How do you grip a surface where greasy and polar groups sit side by side? This site on the target, a phage-related protein, mixes leucines and a tryptophan with arginines and glutamines across helices, a strand and a loop. A binder has to cover the hydrocarbon without leaving buried polar groups short of partners.

The target sequence: MDDDEDIIEIPLRPLVWMGDSLKNIRSFPEDVRASLGYSLQLVQAGETPMDAKLFKGVGSSVYEIVKRYDTDTYRAVYAVKIGEKIYVLHVFQKKSKQGIKTPQADVDLIKQRYKDAVAREKQQ

The starting binder, a nanobody: QVQLVESGGGLVQPRGSLRLSCAASGFSISDYPMSWYRQAPGKEREMVSTINEWELYTNYSDSVKGRFTISRDNAKNTVYLHMNSLKPEDTAVYYCNAKGFPGLPWGQGTQVTVSS

Predicted complex (target, then binder):
């Protein structure tokens, strides 16, 4: 087996779930949970997942992972430059009938949690 | 000092069950994916199972799917491997480790022996 060659000692950055983000991801379909979880582990290893894109208008180095499942998308928004940790700011489902743009309520929550993460990092 | 201590191995008959434990000290497992590996005499160490730190996914080698279950208890800083329907091919020393922790030493492992 190649498992010993797959034991690479790559440090993983700690990850913080803001607010109800972990609760939300646990409510998603199993395939979505596993896929998002794997993508977030890649982020911890210092990679940008192929399905991640820059999330503008909130702060420095904020990204969004987008997973399609059935007719909806499932999204995880995270920040990589607030400190040494990864902050998952918001995790939510976006139904296809809601159009293309992220709903303003979700944007406002992401902005607030970005500020909260900055404040939390300064207390550390 | 950081340490992993495996336990729970033993001699068991075919189709028997065992529960292995991996107790960590000197660091918190809550930040790391945890894996079980096994090594039979004369063979290379192979991955058996992995559970990620948020319990969003688990992975199993084909040889153990449906028979073994990995779990973790972060409050006890411990990872488990529940082994059911054991076969002679499962005979090995079992080890745990954390992914993404450079320099974490392997433990001594725990011997599982399946014989009639």
């Amino acid at each position: 087996m190649d498992d010993d060659e797959d034991i690479i000692e790559i440090p993983l950055r700690p990850l913080v779930w803001m607010g109800d983000s972990l609760k939300n991801i646990r409510s998603f379909p199993e395939d979505v949970r596993a896929s998002l979880g794997y993508s977030l582990q890649l982020v911890q290893a210092g990679e940008t997942p192929m399905d991640a894109k820059l999330f503008k208008g909130v702060g420095s180095s904020v990204y969004e992972i987008v997973k399609r499942y059935d007719t909806d998308t499932y999204r995880a928004v995270y920040a990589v430059k607030i400190g040494e940790k990864i902050y998952v700011l918001h995790v939510f489902q976006k139904k296809s009938k809601q159009g293309i743009k992220t709903p303003q309520a979700d944007v406002d929550l992401i902005k607030q949690r970005y500020k909260d993460a900055v404040a939390r990092e300064k207390q550390q | 000092q950081v340490q992993l201590v495996e336990s729970g191995g033993g001699l068991v008959q075919p189709r028997g069950s065992l529960r292995l434990s991996c107790a960590a000290s000197g660091f918190s497992i809550s930040d790391y994916p945890m894996s079980w590996y096994r090594q039979a005499p004369g063979k290379e160490r192979e991955m058996v199972s992995t559970i990620n730190e948020w319990e969003l996914y688990t992975n199993y080698s084909d040889s153990v799917k449906g028979r073994f279950t990995i779990s973790r208890d972060n409050a006890k800083n411990t990872v488990y491997l529940h082994m059911n329907s054991l076969k002679p091919e499962d005979t090995a020393v079992y080890y745990c480790n954390a992914k993404g922790f450079p320099g974490l030493p392997w433990g001594q492992g725990t011997q599982v022996t399946v014989s009639s």

All structures and binding effects here are computed, and none has been measured. Numbering runs sequentially along each chain, not by an antibody scheme. Each mutant is compared with the parent sequence, the best design so far.

What does W54Y do? In the binder's CDR2 loop, Trp54 rests against the target's Leu15, Trp17, Leu40 and Gln44, and its backbone hydrogen-bonds to Arg26.

Result: The mutant ranks better and becomes the parent sequence. Tyr54 gives up Leu40 and Gln44, keeps the other contacts, and adds a hydrogen bond to the Leu15 backbone. That polar anchor may outweigh the lost packing.

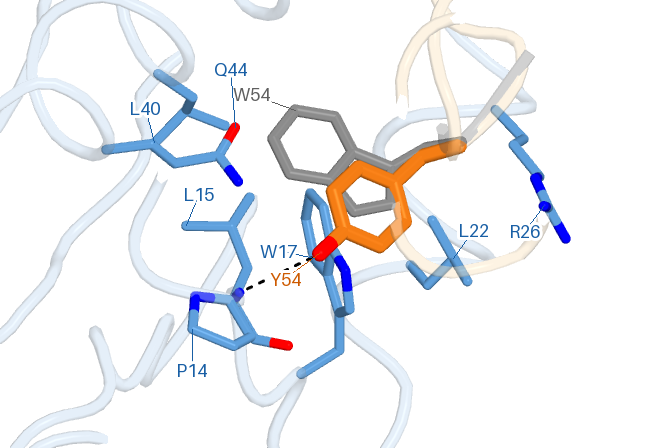
W54Y beside target Leu15, Trp17 and Arg26, with the old side chain gray, the new one orange and target residues blue. The close-ups each come from a single predicted structure, whose polar contacts are dashed; the text counts only contacts that most of the models share.

How about K99R+G103Q, in CDR3? Lys99 grazes the target's Glu9, Leu12 and Gln41, while Gly103 has no lasting contact.

Result: The pair is strongly disfavored by the calculation. The model cannot place the binder reliably, so there are no contacts to explain why.

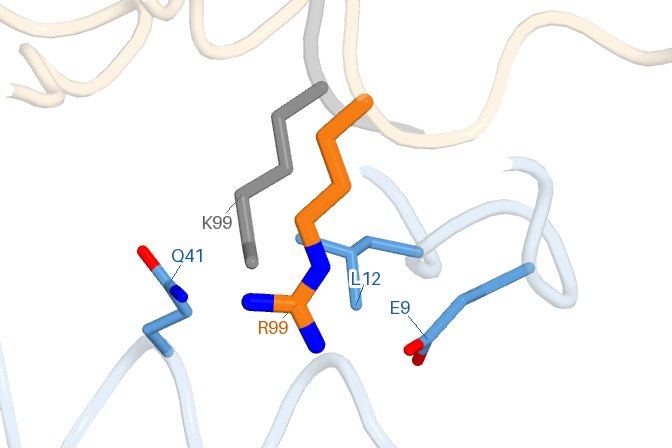
K99R near target Glu9, Leu12 and Gln41.

And G103Q alone, replacing a glycine that has no steady partner on the target?

Result: It ranks lower. Gln103 finds no partner either, so the cost may lie in loop shape, since glycine allows backbone angles that glutamine resists.

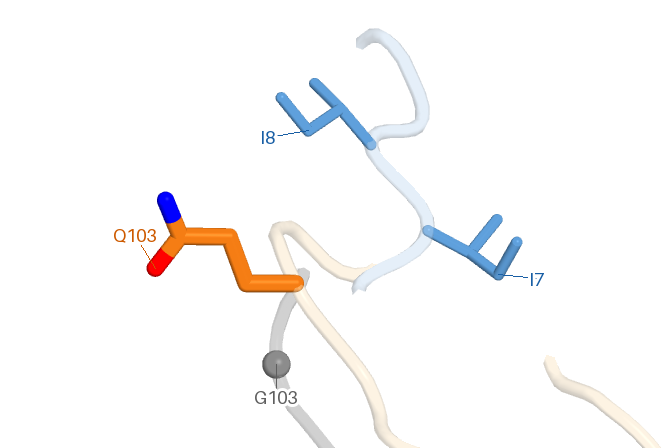
G103Q with target Ile7 and Ile8.

What happens with F101H? The binder's Phe101, also in CDR3, only brushes target Glu9.

Result: The change is predicted to destabilize the complex. His101 makes no consistent contact, though losing so faint a touch hardly explains the outcome.

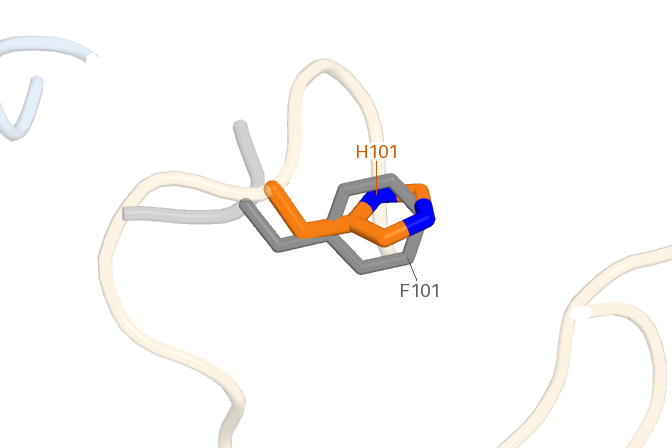
F101H, with no target residue close enough to draw.

What if two of those changes join one in CDR2, as Y57F+K99R+F101H? Tyr57 lies against the target's helical Ala34, Gly37 and Tyr38 and hydrogen-bonds to Gln41. The binder's Lys99 and Phe101 make only glancing contacts.

Result: This mutant ranks higher, and all three changes carry forward. Phe57 keeps the helix contacts and packs against Gln41 in place of the hydrogen bond. Arg99 skims target Glu9 and Gln41, and His101 has no steady contact. A plain ring may suit this helix better, but Y57F is never tried alone, so the credit belongs to the combination.

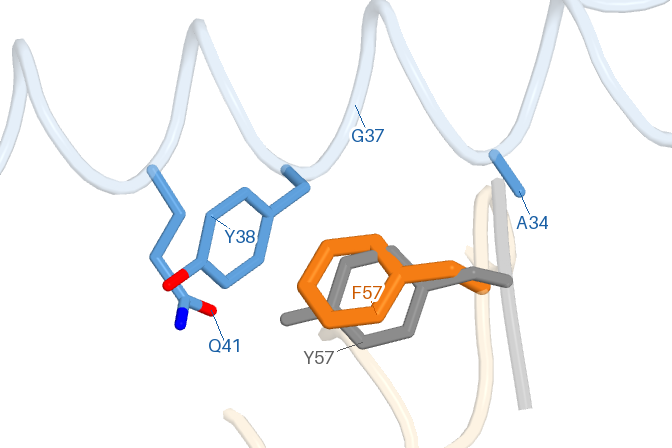
Y57F against target Ala34, Gly37, Tyr38 and Gln41.

How does G103Q fare in this background? Gly103 still has no regular contact with the target.

Result: The ranking is essentially unchanged, and the parent sequence keeps glycine. Gln103 again engages nothing, which suggests that its earlier cost depends on the surrounding binder sequence.

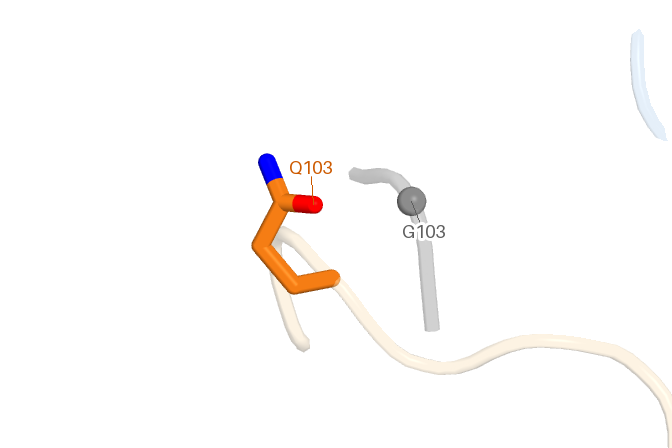
G103Q, with the old binder laid onto the new pose and no target residue near enough to draw.

What about P33L+L56R? Pro33 in CDR1 sits on target Leu12, and Leu56 in CDR2 nestles among target Trp17, Ile25, Arg33 and Gly37.

Result: By the model, this mutant is far less likely to bind. No dependable pose emerges. A positive charge in a largely hydrophobic patch beside target Arg33 is a plausible problem, although losing the proline may contribute.

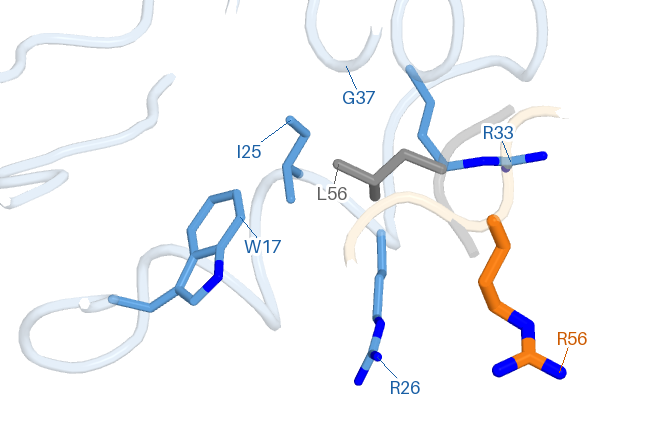
L56R laid onto the earlier pose, among target Trp17, Ile25 and Arg33.

What comes of Y54V+L56W+R99H? Tyr54 holds the target's Leu15, Trp17 and Arg26, Leu56 covers the patch around target Ile25, and Arg99 lightly touches target Glu9 and Gln41.

Result: The trio ranks far worse. The binder docks differently, with Val54 reaching only Trp17 and Trp56 only Ile25 and Arg33. His99 packs against target Pro11 and Leu12 and hydrogen-bonds to the Leu12 backbone, apparently too little to offset the thinner CDR2 contacts.

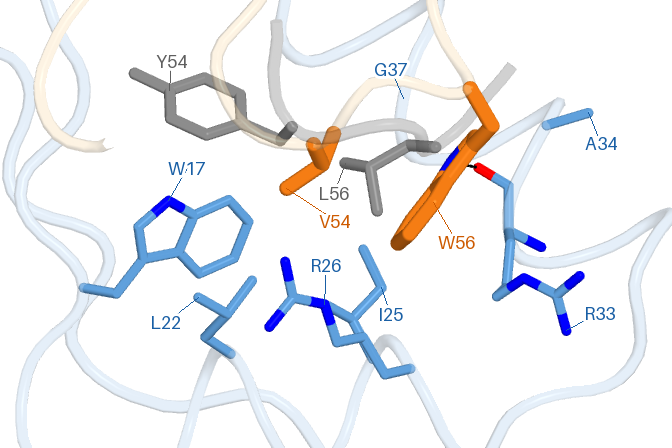
L56W and Y54V with target Trp17, Ile25 and Arg33.

Where does Y54M+L56I land? The binder's Tyr54 and Leu56 both touch target Trp17, and the tyrosine also bonds to the Leu15 backbone.

Result: It ranks far lower, with no trustworthy pose. Methionine lacks the ring and hydroxyl, and isoleucine branches closer to the backbone than leucine, so hydrophobicity alone is probably insufficient here.

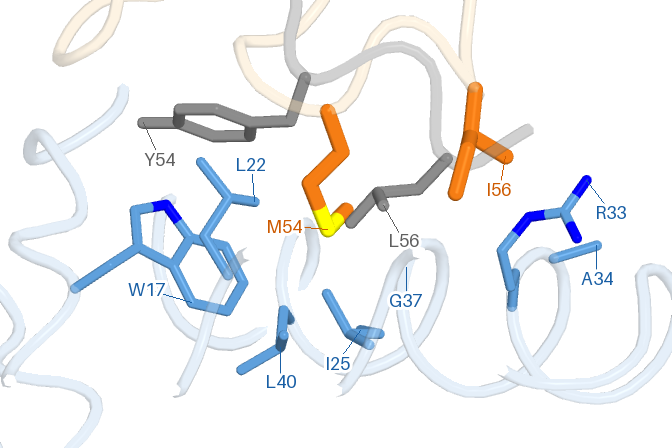
Y54M and L56I near target Trp17, Leu22 and Ile25.

What is the effect of Y54W+R99I? Tyr54 is tied to the target strand at Leu15, while Arg99 just reaches target Glu9 and Gln41.

Result: The changes are predicted to destabilize the complex greatly, and the binder's placement is uncertain. Tryptophan has already ranked below tyrosine, but its share of this loss cannot be separated from that of Ile99.

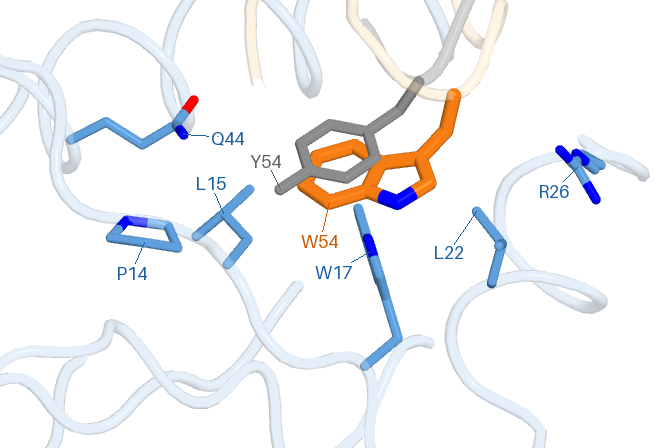
Y54W beside target Leu15, Trp17 and Gln44.

How does the model treat Y54I+F57D? Tyr54 lies on the target's Leu15 and Trp17, and Phe57 on its Ala34, Gly37, Tyr38 and Gln41.

Result: The calculation heavily disfavors the mutant and settles on no clear pose. Two aromatic rings are gone, and burying aspartate against the helix would likely mean stripping water from a charge.

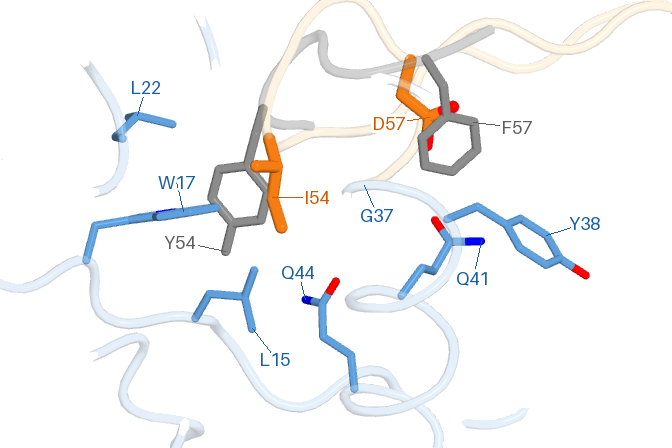
Y54I and F57D laid onto the earlier pose, with target Leu15, Trp17, Tyr38 and Gln41.

What of Y54F+R99Q+P102V? Tyr54 hydrogen-bonds to target Leu15, and the binder's Arg99 makes only light contact. Pro102, which met target Pro11 in the starting design, now has no steady partner.

Result: This combination ranks much worse and yields no reliable pose. Phenylalanine lacks the hydroxyl for the Leu15 bond, but either CDR3 change could also be responsible.

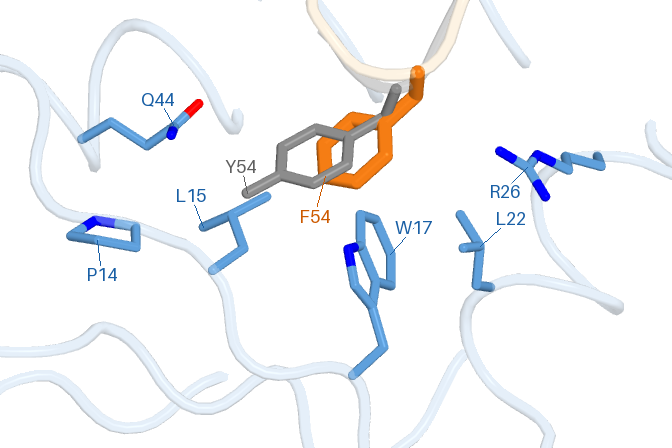
Y54F laid onto the earlier pose, near target Leu15, Trp17 and Arg26.

What follows from S28T+E53Q? Ser28 in CDR1 has no lasting target contact, and Glu53 in CDR2 hydrogen-bonds to target Gln44.

Result: The pair is predicted to stabilize the complex, and both changes enter the parent sequence. Thr28 stays uninvolved, and Gln53 only brushes target Leu12, Gln41 and Gln44. Hydrogen bonds appear elsewhere, from binder Asn52 to target Gln41 and from the binder's Leu56 backbone to target Arg33. Removing the charge may let CDR2 settle better, though neither change is isolated.

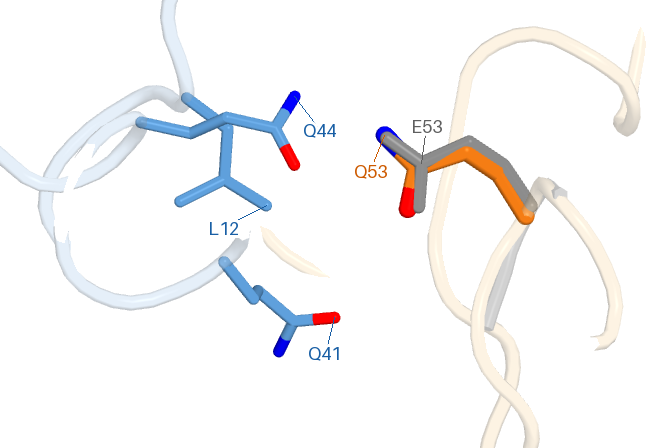
E53Q with target Leu12, Gln41 and Gln44.

What does P33L do by itself, replacing the proline that rests on target Leu12?

Result: The mutant is less likely to bind, by the model. The pose shifts, and Leu33 merely grazes target Gln41. Binder Asn59 gains a hydrogen bond to target Tyr38, but the binder's Asn52 and Phe57 lose their hold on Gln41, and its Arg99 stops packing against Leu12. Proline's compact ring may help seat the neighboring loops.

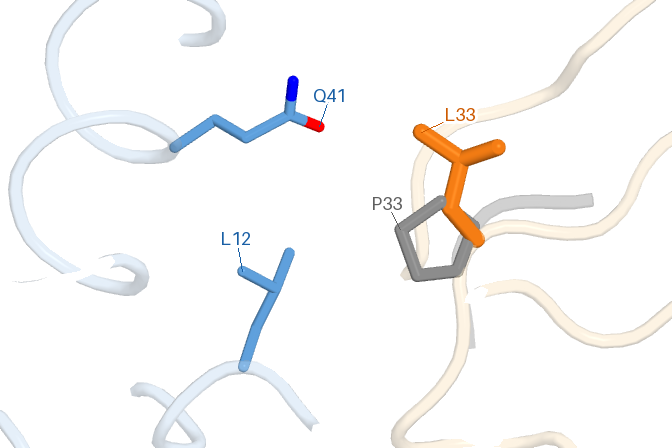
P33L near target Leu12 and Gln41.

And P33L+Y54W, changing the residues that cover the target's Leu12 and its Leu15 and Trp17?

Result: Together they rank far lower. Leu33 again barely reaches Gln41, while Trp54 recovers its original contacts without the Leu15 hydrogen bond. Binder Gln53 and Asn59 bond to target Gln44 and Tyr38, but Asn52 loses its Gln41 bond and Leu56 leaves Trp17 and Gly37. The new hydrogen bonds seem a poor trade for those losses.

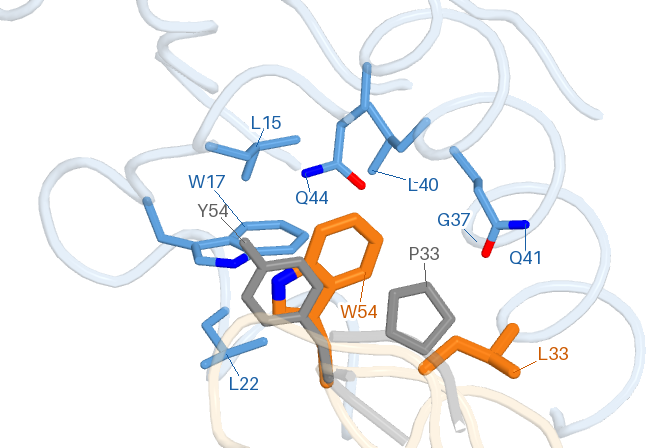
Y54W and P33L with target Leu15, Trp17, Leu40 and Gln41.

How does Y54I perform alone? It replaces the ring that lies on target Leu15 and Trp17 and bonds to the strand's backbone.

Result: It is strongly disfavored by the calculation, which finds no convincing pose. This single change isolates position 54, where a short, branched side chain presumably can neither cover the strand nor hydrogen-bond to it.

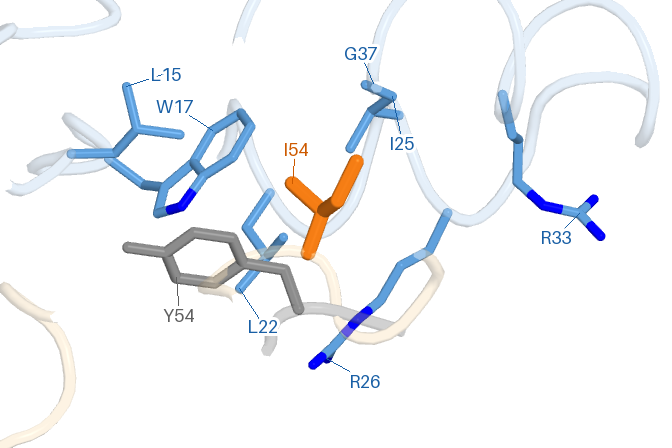
Y54I beside target Leu15, Trp17 and Arg26.

What about larger side chains, with Y54W+L56F? Tyr54 contacts target Leu15, Trp17 and Arg26, and Leu56 contacts target Trp17, Ile25, Arg33 and Gly37.

Result: The mutant ranks far worse. Phe56 adds target Leu22, and Trp54 adds target Leu40 and Gln44 but loses the hydrogen bonds to Leu15 and Arg26. The pose shifts: binder Pro33 moves from Leu12 to Gln41, Gln53 bonds to Gln44, Asn52 releases Gln41, and Phe57 leaves Gly37. The extra bulk probably pushes the loop out of register.

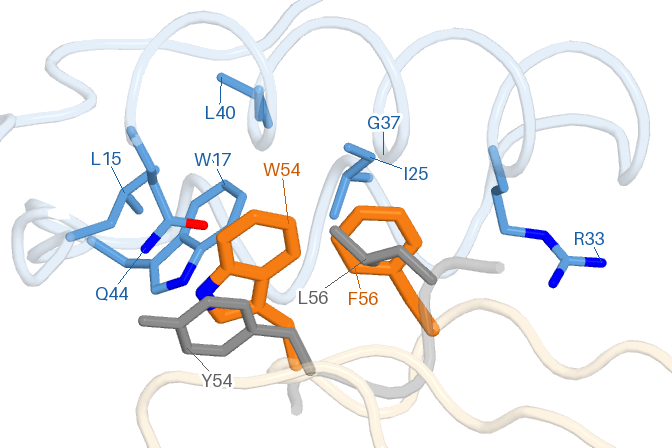
L56F and Y54W among target Leu15, Trp17, Ile25 and Arg33.

What does F57L do, given that Phe57 spans the target's Ala34, Gly37, Tyr38 and Gln41?

Result: By the model, binding becomes far less likely, and the pose is unresolved. Target Gly37 has no side chain, likely leaving a flat spot that a ring covers better than leucine can.

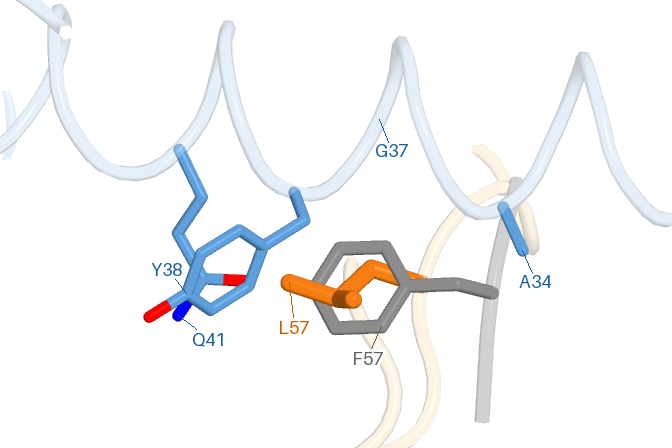
F57L against target Ala34, Gly37, Tyr38 and Gln41.

The best design overall carries S28T+E53Q+W54Y+Y57F+K99R+F101H. It ranks far better than the start, and its predicted interface is moderately confident.

Its sequence: QVQLVESGGGLVQPRGSLRLSCAASGFTISDYPMSWYRQAPGKEREMVSTINQYELFTNYSDSVKGRFTISRDNAKNTVYLHMNSLKPEDTAVYYCNARGHPGLPWGQGTQVTVSS

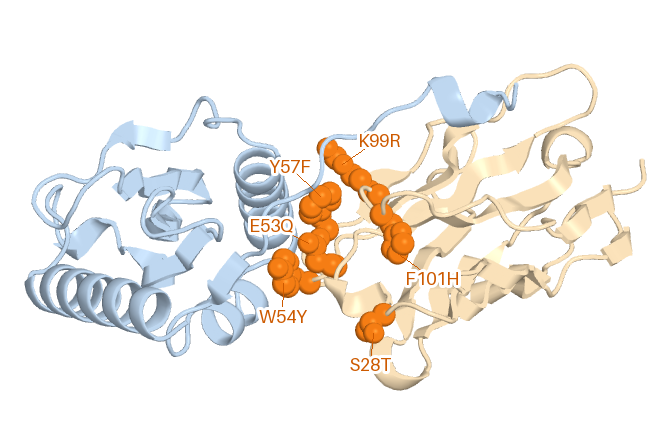
The final complex, with the target pale blue, the binder pale orange and side chains that differ from the start as orange spheres.

The predictions favor an interface carried by CDR2. Binder position 54 does best with tyrosine, which covers target Leu15 and Trp17 while hydrogen-bonding to the strand. Position 57 calls for an aromatic ring over the target helix at Gly37, with phenylalanine in the best design. Leucine suits position 56, against target Trp17 and Ile25, although its replacements appear only in combinations. Around this core, binder Asn52 bonds to target Gln41, Pro33 rests on target Leu12, and Arg99 packs against Leu12 and forms a salt bridge with target Glu9.

The calculation argues against aliphatic residues at binder positions 54 and 57, leucine at 33 and, less certainly, charge or extra bulk at 56. It appears to reward a close fit with well-placed hydrogen bonds more than sheer hydrophobic size.